# Fitting an antibody Fv to an acidic site on citrate lyase acyl carrier protein

A surface crowded with carboxylates is costly to bury, because each charge gives up water and needs a partner in return. This site on bacterial citrate lyase acyl carrier protein posed that problem, with an acidic helix lying beside a largely hydrophobic strand.

Target sequence: MNPSKMAVSGSLESSDVMVRVRPAEVLTLEIKSPVLEQYGEAIRETVAEVLADRGVTAAEIELIDRGALDCTIRARLQTALERSID

Starting Fv: VH: QVQLVQSGAEVKKPGASVKVSCKAFGYTSSSAIVHWVRQAPGQGLEWVGWIHLRSGVANYAQKFQGRVTMTRDTSISTAYMELSRLRSDDTAVYYCARKLRRGSPRFIWGQGTMVTVSS VL: DIQMTQSPSSVSASVGDRVTIACRASESDSSYYNWYQQRPGKAPQLLIYAASKLASGVPSRFSGSGSGTDFTLTINSLQPEDFATYYCQQRGLLSLTFGGGTKLEIK

All structures and binding outcomes described here were computational predictions, not measurements. Numbering is sequential along each chain. Binder residues are labelled VH or VL, and unlabelled residues belong to the target.

At the outset, VH Lys99 and VL Arg91 formed salt bridges with Glu41, VH Arg102 with Glu49 and Asp70, and VL Lys53 with Glu37. VL Leu93 and VL Leu94 together covered Leu27, Leu29, Val47 and Ala48. Each mutant was built from, and compared with, the best design so far, called the working design.

## 1. VL S30W and VL Y32T

Applied to the starting Fv, VL S30W with VL Y32T was predicted to disfavor binding. The tryptophan lay against Lys32, giving up the serine's hydrogen bond to the Leu29 backbone, while the threonine engaged Glu37 in place of Glu41 and Arg44. The Fv shifted and several VH contacts disappeared. Neither change could be blamed alone, and both were dropped.

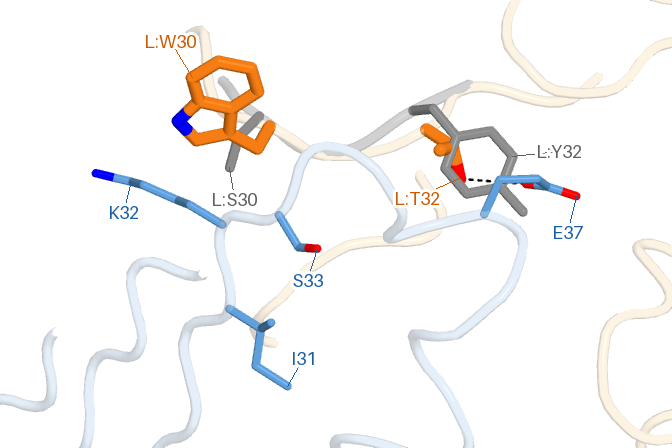
VL S30W and VL Y32T near Ile31, Lys32, Ser33 and Glu37, with old side chains in gray overlaid on the new pose, new ones in orange and target residues in blue. In every panel, a dashed line is a polar contact in that particular model; the text counts only contacts that most of the models share.

## 2. VH I33V and VH R54F

The form carrying VH I33V and VH R54F gripped the target about as tightly in the model. The shorter valine lost the contact with Ala48, and neither residue at VH position 54 held the target steadily. New packing elsewhere, including VL Leu94 on Ala52, may have compensated. The working design stayed unchanged.

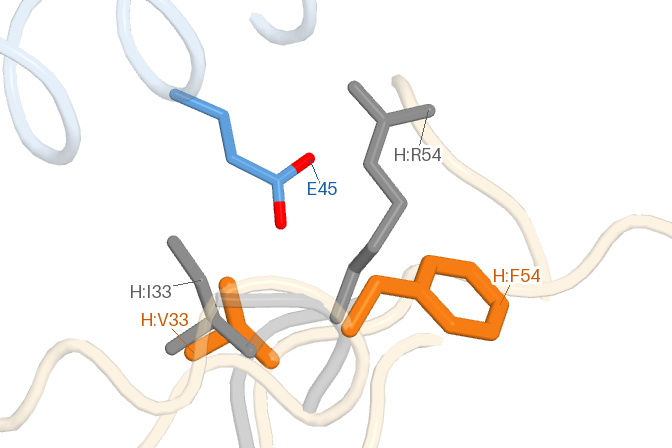
VH I33V and VH R54F, shown with Glu45.

## 3. VL Y32E and VL G92Q

Taken together, VL Y32E and VL G92Q left predicted binding about level and were not kept. The glutamate replaced a hydrogen bond and aromatic packing with a like charge near Glu41, and the glutamine found no lasting partner. Added packing of VL Leu93 on Arg44 and Ala48 possibly offset the expected repulsion.

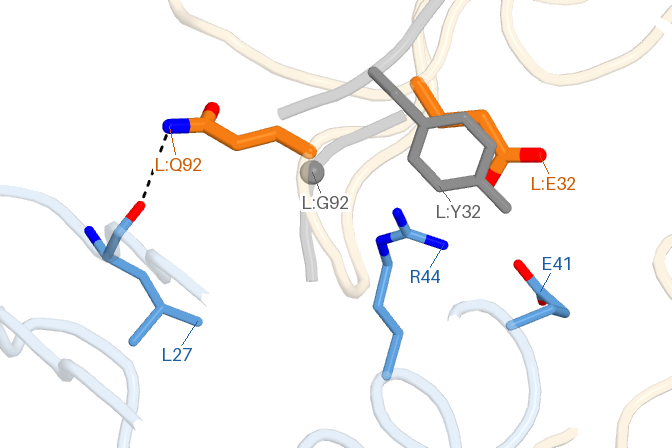
VL Y32E and VL G92Q, shown with Leu27, Glu41 and Arg44.

## 4. VH S55Q

In silico, the affinity of the VH S55Q mutant was on par with the working design. The serine had rested on Asp53, which the glutamine only grazed. VH His52 left Ala52 and hydrogen-bonded to Glu49, perhaps balancing the losses. The serine was retained.

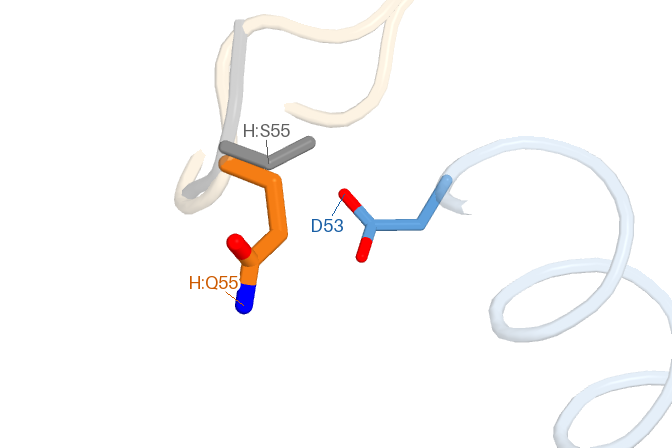
VH S55Q, shown with Asp53.

## 5. VL S30M

Introducing VL S30M held predicted binding steady. Methionine could not reproduce the hydroxyl's bond to the Leu29 backbone, but it packed along Leu29 and Glu30, and VH Lys99 gained a salt bridge to Glu45. The hydrogen bond thus appeared replaceable, although the change was not adopted.

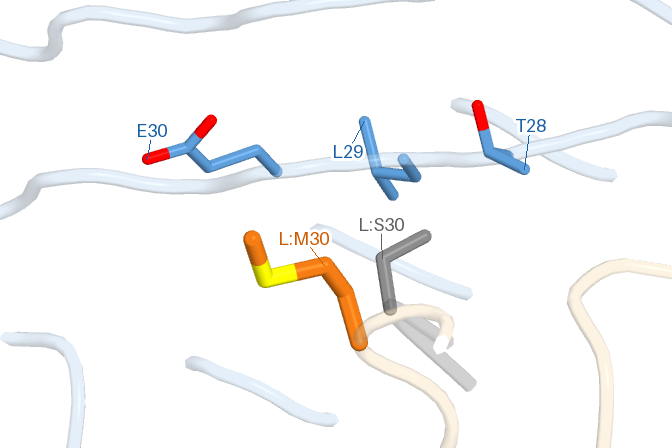
VL S30M, shown with Thr28, Leu29 and Glu30.

## 6. VH R102P and VL K53N

Applied to the working design, VH R102P with VL K53N disfavored binding in the model. Proline surrendered the arginine's salt bridges to Glu49 and Asp70 and its hydrogen bond to Thr46, while asparagine lost the bridge to Glu37. Removing two cations from an acidic interface was the likely cause, and the pair was discarded.

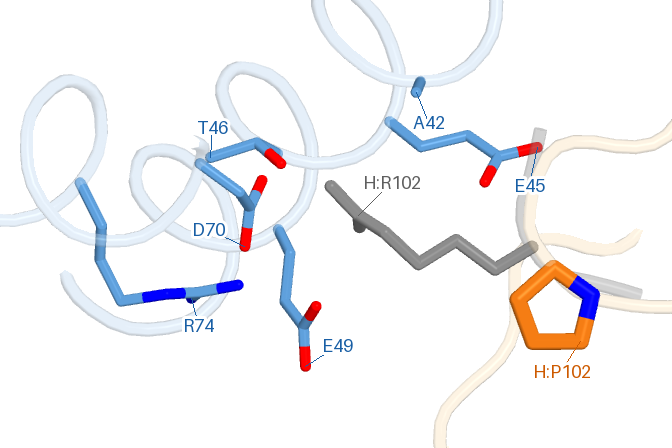
VH R102P, shown with Ala42, Glu45, Thr46, Glu49, Asp70 and Arg74.

## 7. VH S55H

The VH S55H form was predicted to grip the target less tightly. Histidine reached Ala52 as well as Asp53, but VH Trp50 came off Ala52, VH Ile33 came off Ala48, and VL Ser30 lost its bond to Leu29. The rigid ring may have disturbed the surrounding fit, and the serine stayed.

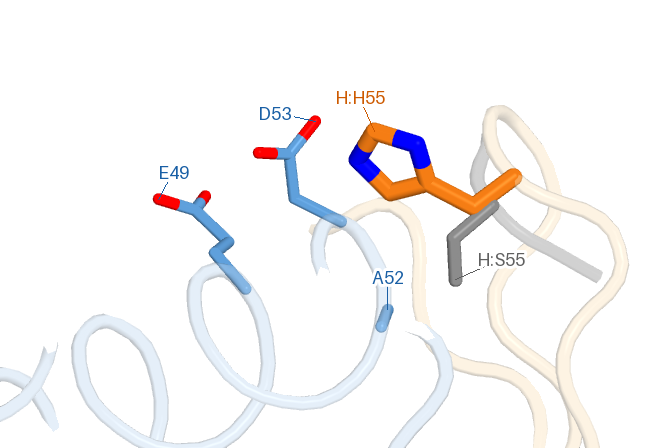
VH S55H, shown with Glu49, Ala52 and Asp53.

## 8. VH S104L

Taken alone, VH S104L gave a mutant expected to bind more tightly than the working design. In CDR-H3, the serine had skimmed Glu41, and the leucine merely skimmed Glu41 and Glu45, so direct contact explained little. The benefit may have been indirect, as VH Lys99 gained a salt bridge to Glu45, VH Asn59 met Thr57, and VL Leu93 met Ala48. This mutant became the working design.

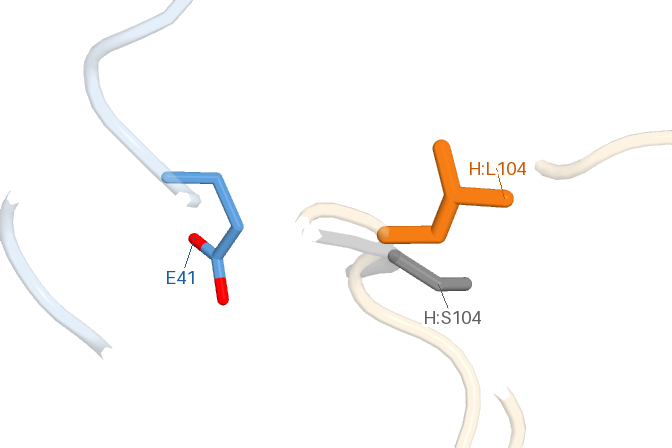
VH S104L, shown with Glu41.

## 9. VH N59L and VH R102K

Computed affinity declined with VH N59L and VH R102K. The leucine lost the contact with Thr57. The lysine still reached Thr46 and Asp70 but no longer bridged to Glu49, plausibly because an ammonium group serves fewer partners than a broad guanidinium. The two effects could not be separated, and neither change was kept.

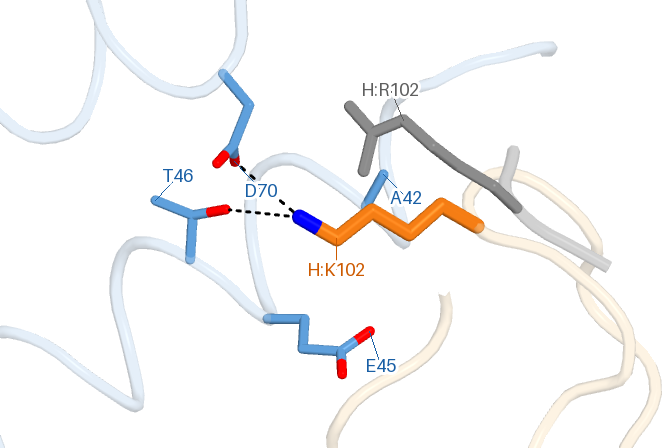
VH R102K, shown with Ala42, Glu45, Thr46 and Asp70.

## 10. VH S55H

Introducing VH S55H, now alongside VH Leu104, gave looser predicted binding. This time histidine made no stable contact, and Asp53 also lost its packing with VH His52 and a salt bridge with VH Arg54. The ring again seemed to unsettle CDR-H2 and was rejected.

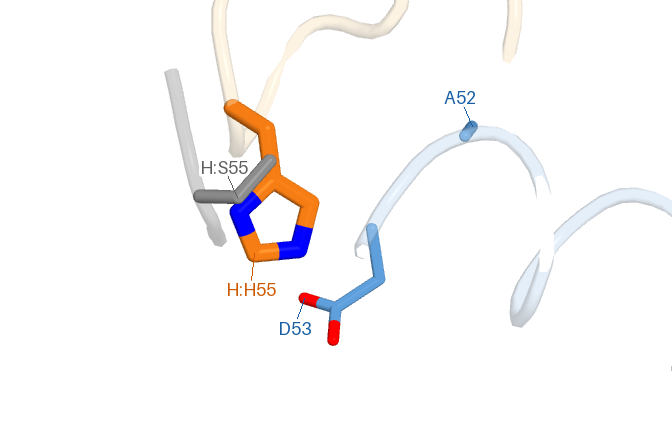
VH S55H, shown with Ala52 and Asp53.

## 11. VH S55T and VH L104I

Applied together, VH S55T and VH L104I were computed to disfavor binding. Neither new side chain kept a steady hold on the target, and VH His52 and VH Arg54 again parted from Asp53. Branching at the beta carbon may have constrained either loop. The working design stood.

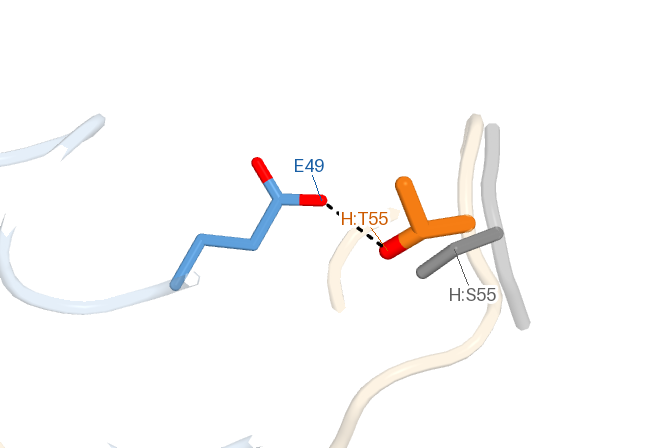
VH S55T, shown with Glu49.

## 12. VL Y32L and VL L94P

The form bearing VL Y32L and VL L94P had a weaker modelled grip and was set aside. The new leucine lay on Gly40 and Glu41, whereas the tyrosine had leaned on Arg44. Proline kept Leu27 but lost Ala48, so thinner hydrophobic cover from CDR-L3 may have contributed.

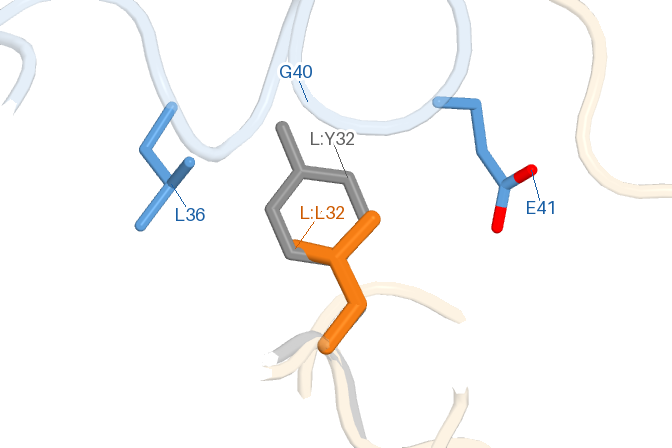
VL Y32L, shown with Leu36, Gly40 and Glu41.

## 13. VH H52D and VL S30Q

Taken as a pair, VH H52D and VL S30Q were expected to weaken binding. The aspartate put a negative charge beside Asp53, which lost its salt bridge to VH Arg54. The glutamine traded the Leu29 hydrogen bond for packing on Glu30. Repulsion was a plausible cause, though not an isolated one, and both changes were dropped.

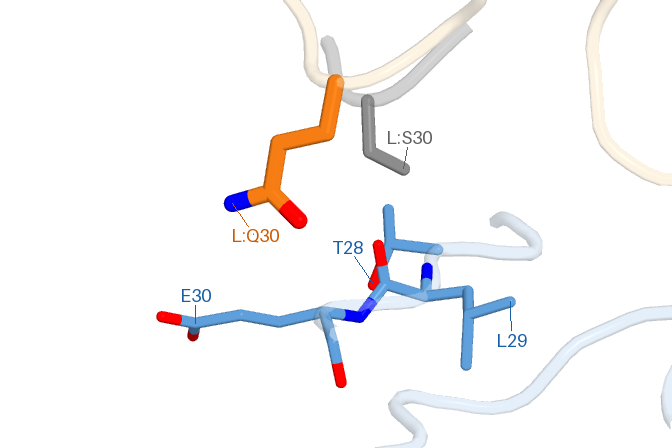
VL S30Q, shown with Thr28, Leu29 and Glu30.

## 14. VH K99R and VL R91K

In silico, the affinity of the mutant with VH K99R and VL R91K improved greatly over the working design. VH Lys99 had bridged Glu41 and Glu45, whereas arginine kept the Glu45 bridge and lay along Glu41, Ala42 and Glu45. VL Lys91 preserved its predecessor's bridge to Glu41.

The Fv also settled into a different pose. VH Ile33 left Ala52 to pack on Glu45 and bond to it through the VH backbone, VH Trp50 gained Ala48, and VH His52 left Ala52 and Asp53. Since net charge was unchanged, the gain probably arose from the shape and placement of the cations. Credit belonged to the pair, and both entered the working design.

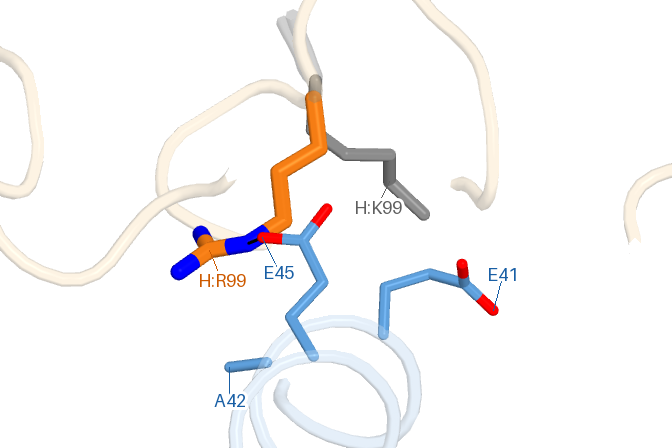
VH K99R, shown with Glu41, Ala42 and Glu45.

## 15. VH S31N

Introducing VH S31N made predicted binding far looser. This CDR-H1 position made only glancing contact, with Glu45 as serine and with Glu49 and Arg74 as asparagine. However, the Fv shifted, taking VH Ile33 from Glu45 back to Ala52 and VH His52 back to Ala52 and Asp53. Loss of the new pose probably explained the penalty, and the serine was kept.

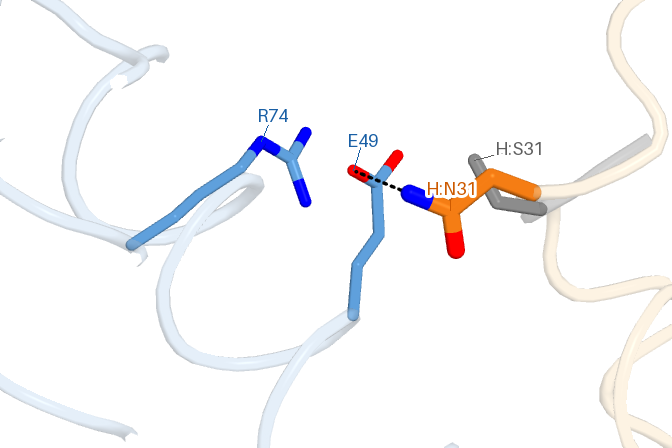
VH S31N, shown with Glu49 and Arg74.

## 16. VL D29M

Applied to the working design, VL D29M strongly disfavored modelled binding. The CDR-L1 aspartate had only brushed Leu27, and methionine made no lasting contact, so local contacts did not explain the result. The pose shifted, again separating VH Ile33 from Glu45 and VH Trp50 from Ala48. The aspartate, which may have supported its loop's shape, was retained.

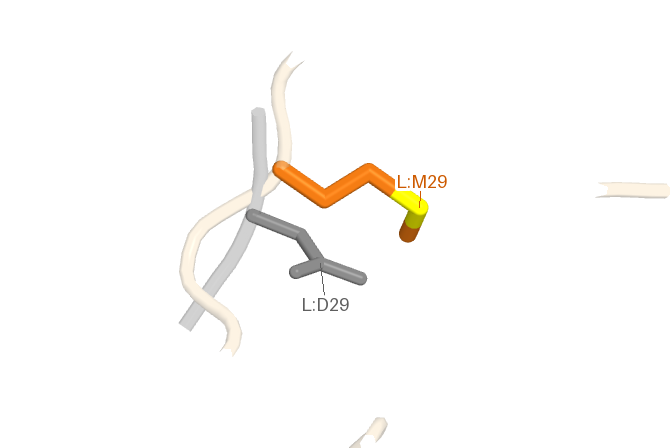
VL D29M, with no target residue near enough to be drawn.

## 17. VL S30N

The VL S30N form was predicted to hold the target less tightly and was not kept. Asparagine preserved the hydrogen bond to the Leu29 backbone, but packing on Thr28 and a bond from the VL backbone to Arg44 were lost. In this pose, the compact serine apparently fitted in a way that one hydrogen bond could not reproduce.

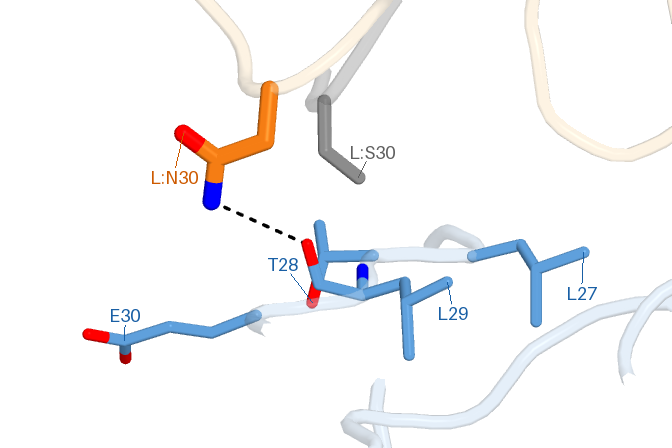
VL S30N, shown with Leu27, Thr28, Leu29 and Glu30.

## 18. VH I33D

Taken alone, VH I33D was expected to weaken binding greatly. Both the packing and the backbone hydrogen bond to Glu45 vanished, probably because a carboxylate was poorly suited to lie against a glutamate. VH Arg54 also lost its bridge to Asp70. New salt bridges from VH Arg99 to Glu41 and VH Arg102 to Asp70 did not compensate, and the isoleucine stayed.

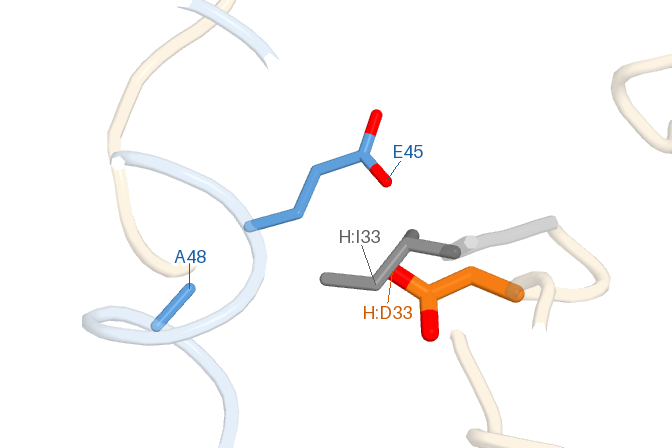
VH I33D, shown with Glu45 and Ala48.

## The resulting design

The best design overall was mutant 14, which carried VH K99R, VH S104L and VL R91K and was predicted to bind far better than the starting Fv, with a confidently modelled interface.

Final sequence: VH: QVQLVQSGAEVKKPGASVKVSCKAFGYTSSSAIVHWVRQAPGQGLEWVGWIHLRSGVANYAQKFQGRVTMTRDTSISTAYMELSRLRSDDTAVYYCARRLRRGLPRFIWGQGTMVTVSS VL: DIQMTQSPSSVSASVGDRVTIACRASESDSSYYNWYQQRPGKAPQLLIYAASKLASGVPSRFSGSGSGTDFTLTINSLQPEDFATYYCQQKGLLSLTFGGGTKLEIK

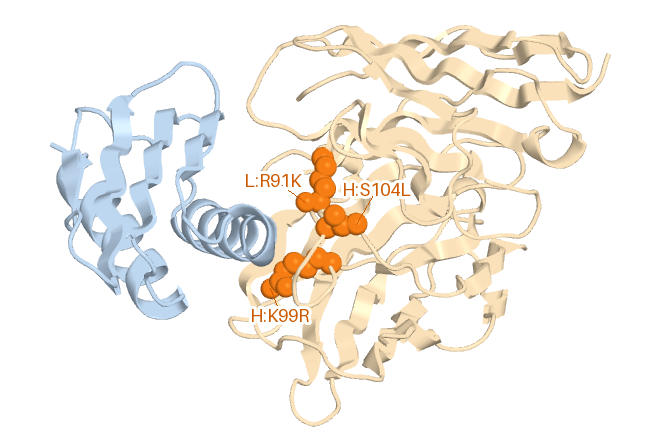
The whole final complex, with the target in pale blue, the binder in pale orange and side chains that differ from the start as orange spheres.

## What the target wants from a binder

The predictions favored well-placed cations against the acidic helix, specifically VH Arg99 at Glu45 combined with VL Lys91 at Glu41. They also favored leucine at VH position 104, despite its slight direct contact. Salt bridges alone were a poor guide: in the best design, VH Arg102 had given up its original bridges and simply rested on Tyr39, while VH Arg54 paired with Asp70.

Nonpolar side chains carried much of the remaining interface. VL Leu93 and VL Leu94 covered the patch formed by Leu27, Leu29, Val47, Ala48 and Leu51, VH Trp50 lay over Ala48 and Ala52, and VH Ile33 pressed against Glu45. Small polar residues suited VL position 30, beside the strand, and VH position 55, beside Glu49. Flexible methionine and glutamine, respectively, were tolerated there in the starting Fv, but nothing tried surpassed serine.

The predictions argued against aspartate at VH position 33, histidine at VH position 55 and asparagine at VL position 30. Less certainly, because the changes came in pairs, they discouraged removing interfacial cations or placing an acid beside Asp53. They also favored preserving VH Ser31 and VL Asp29, which scarcely met the target but whose tested replacements each cost the preferred pose.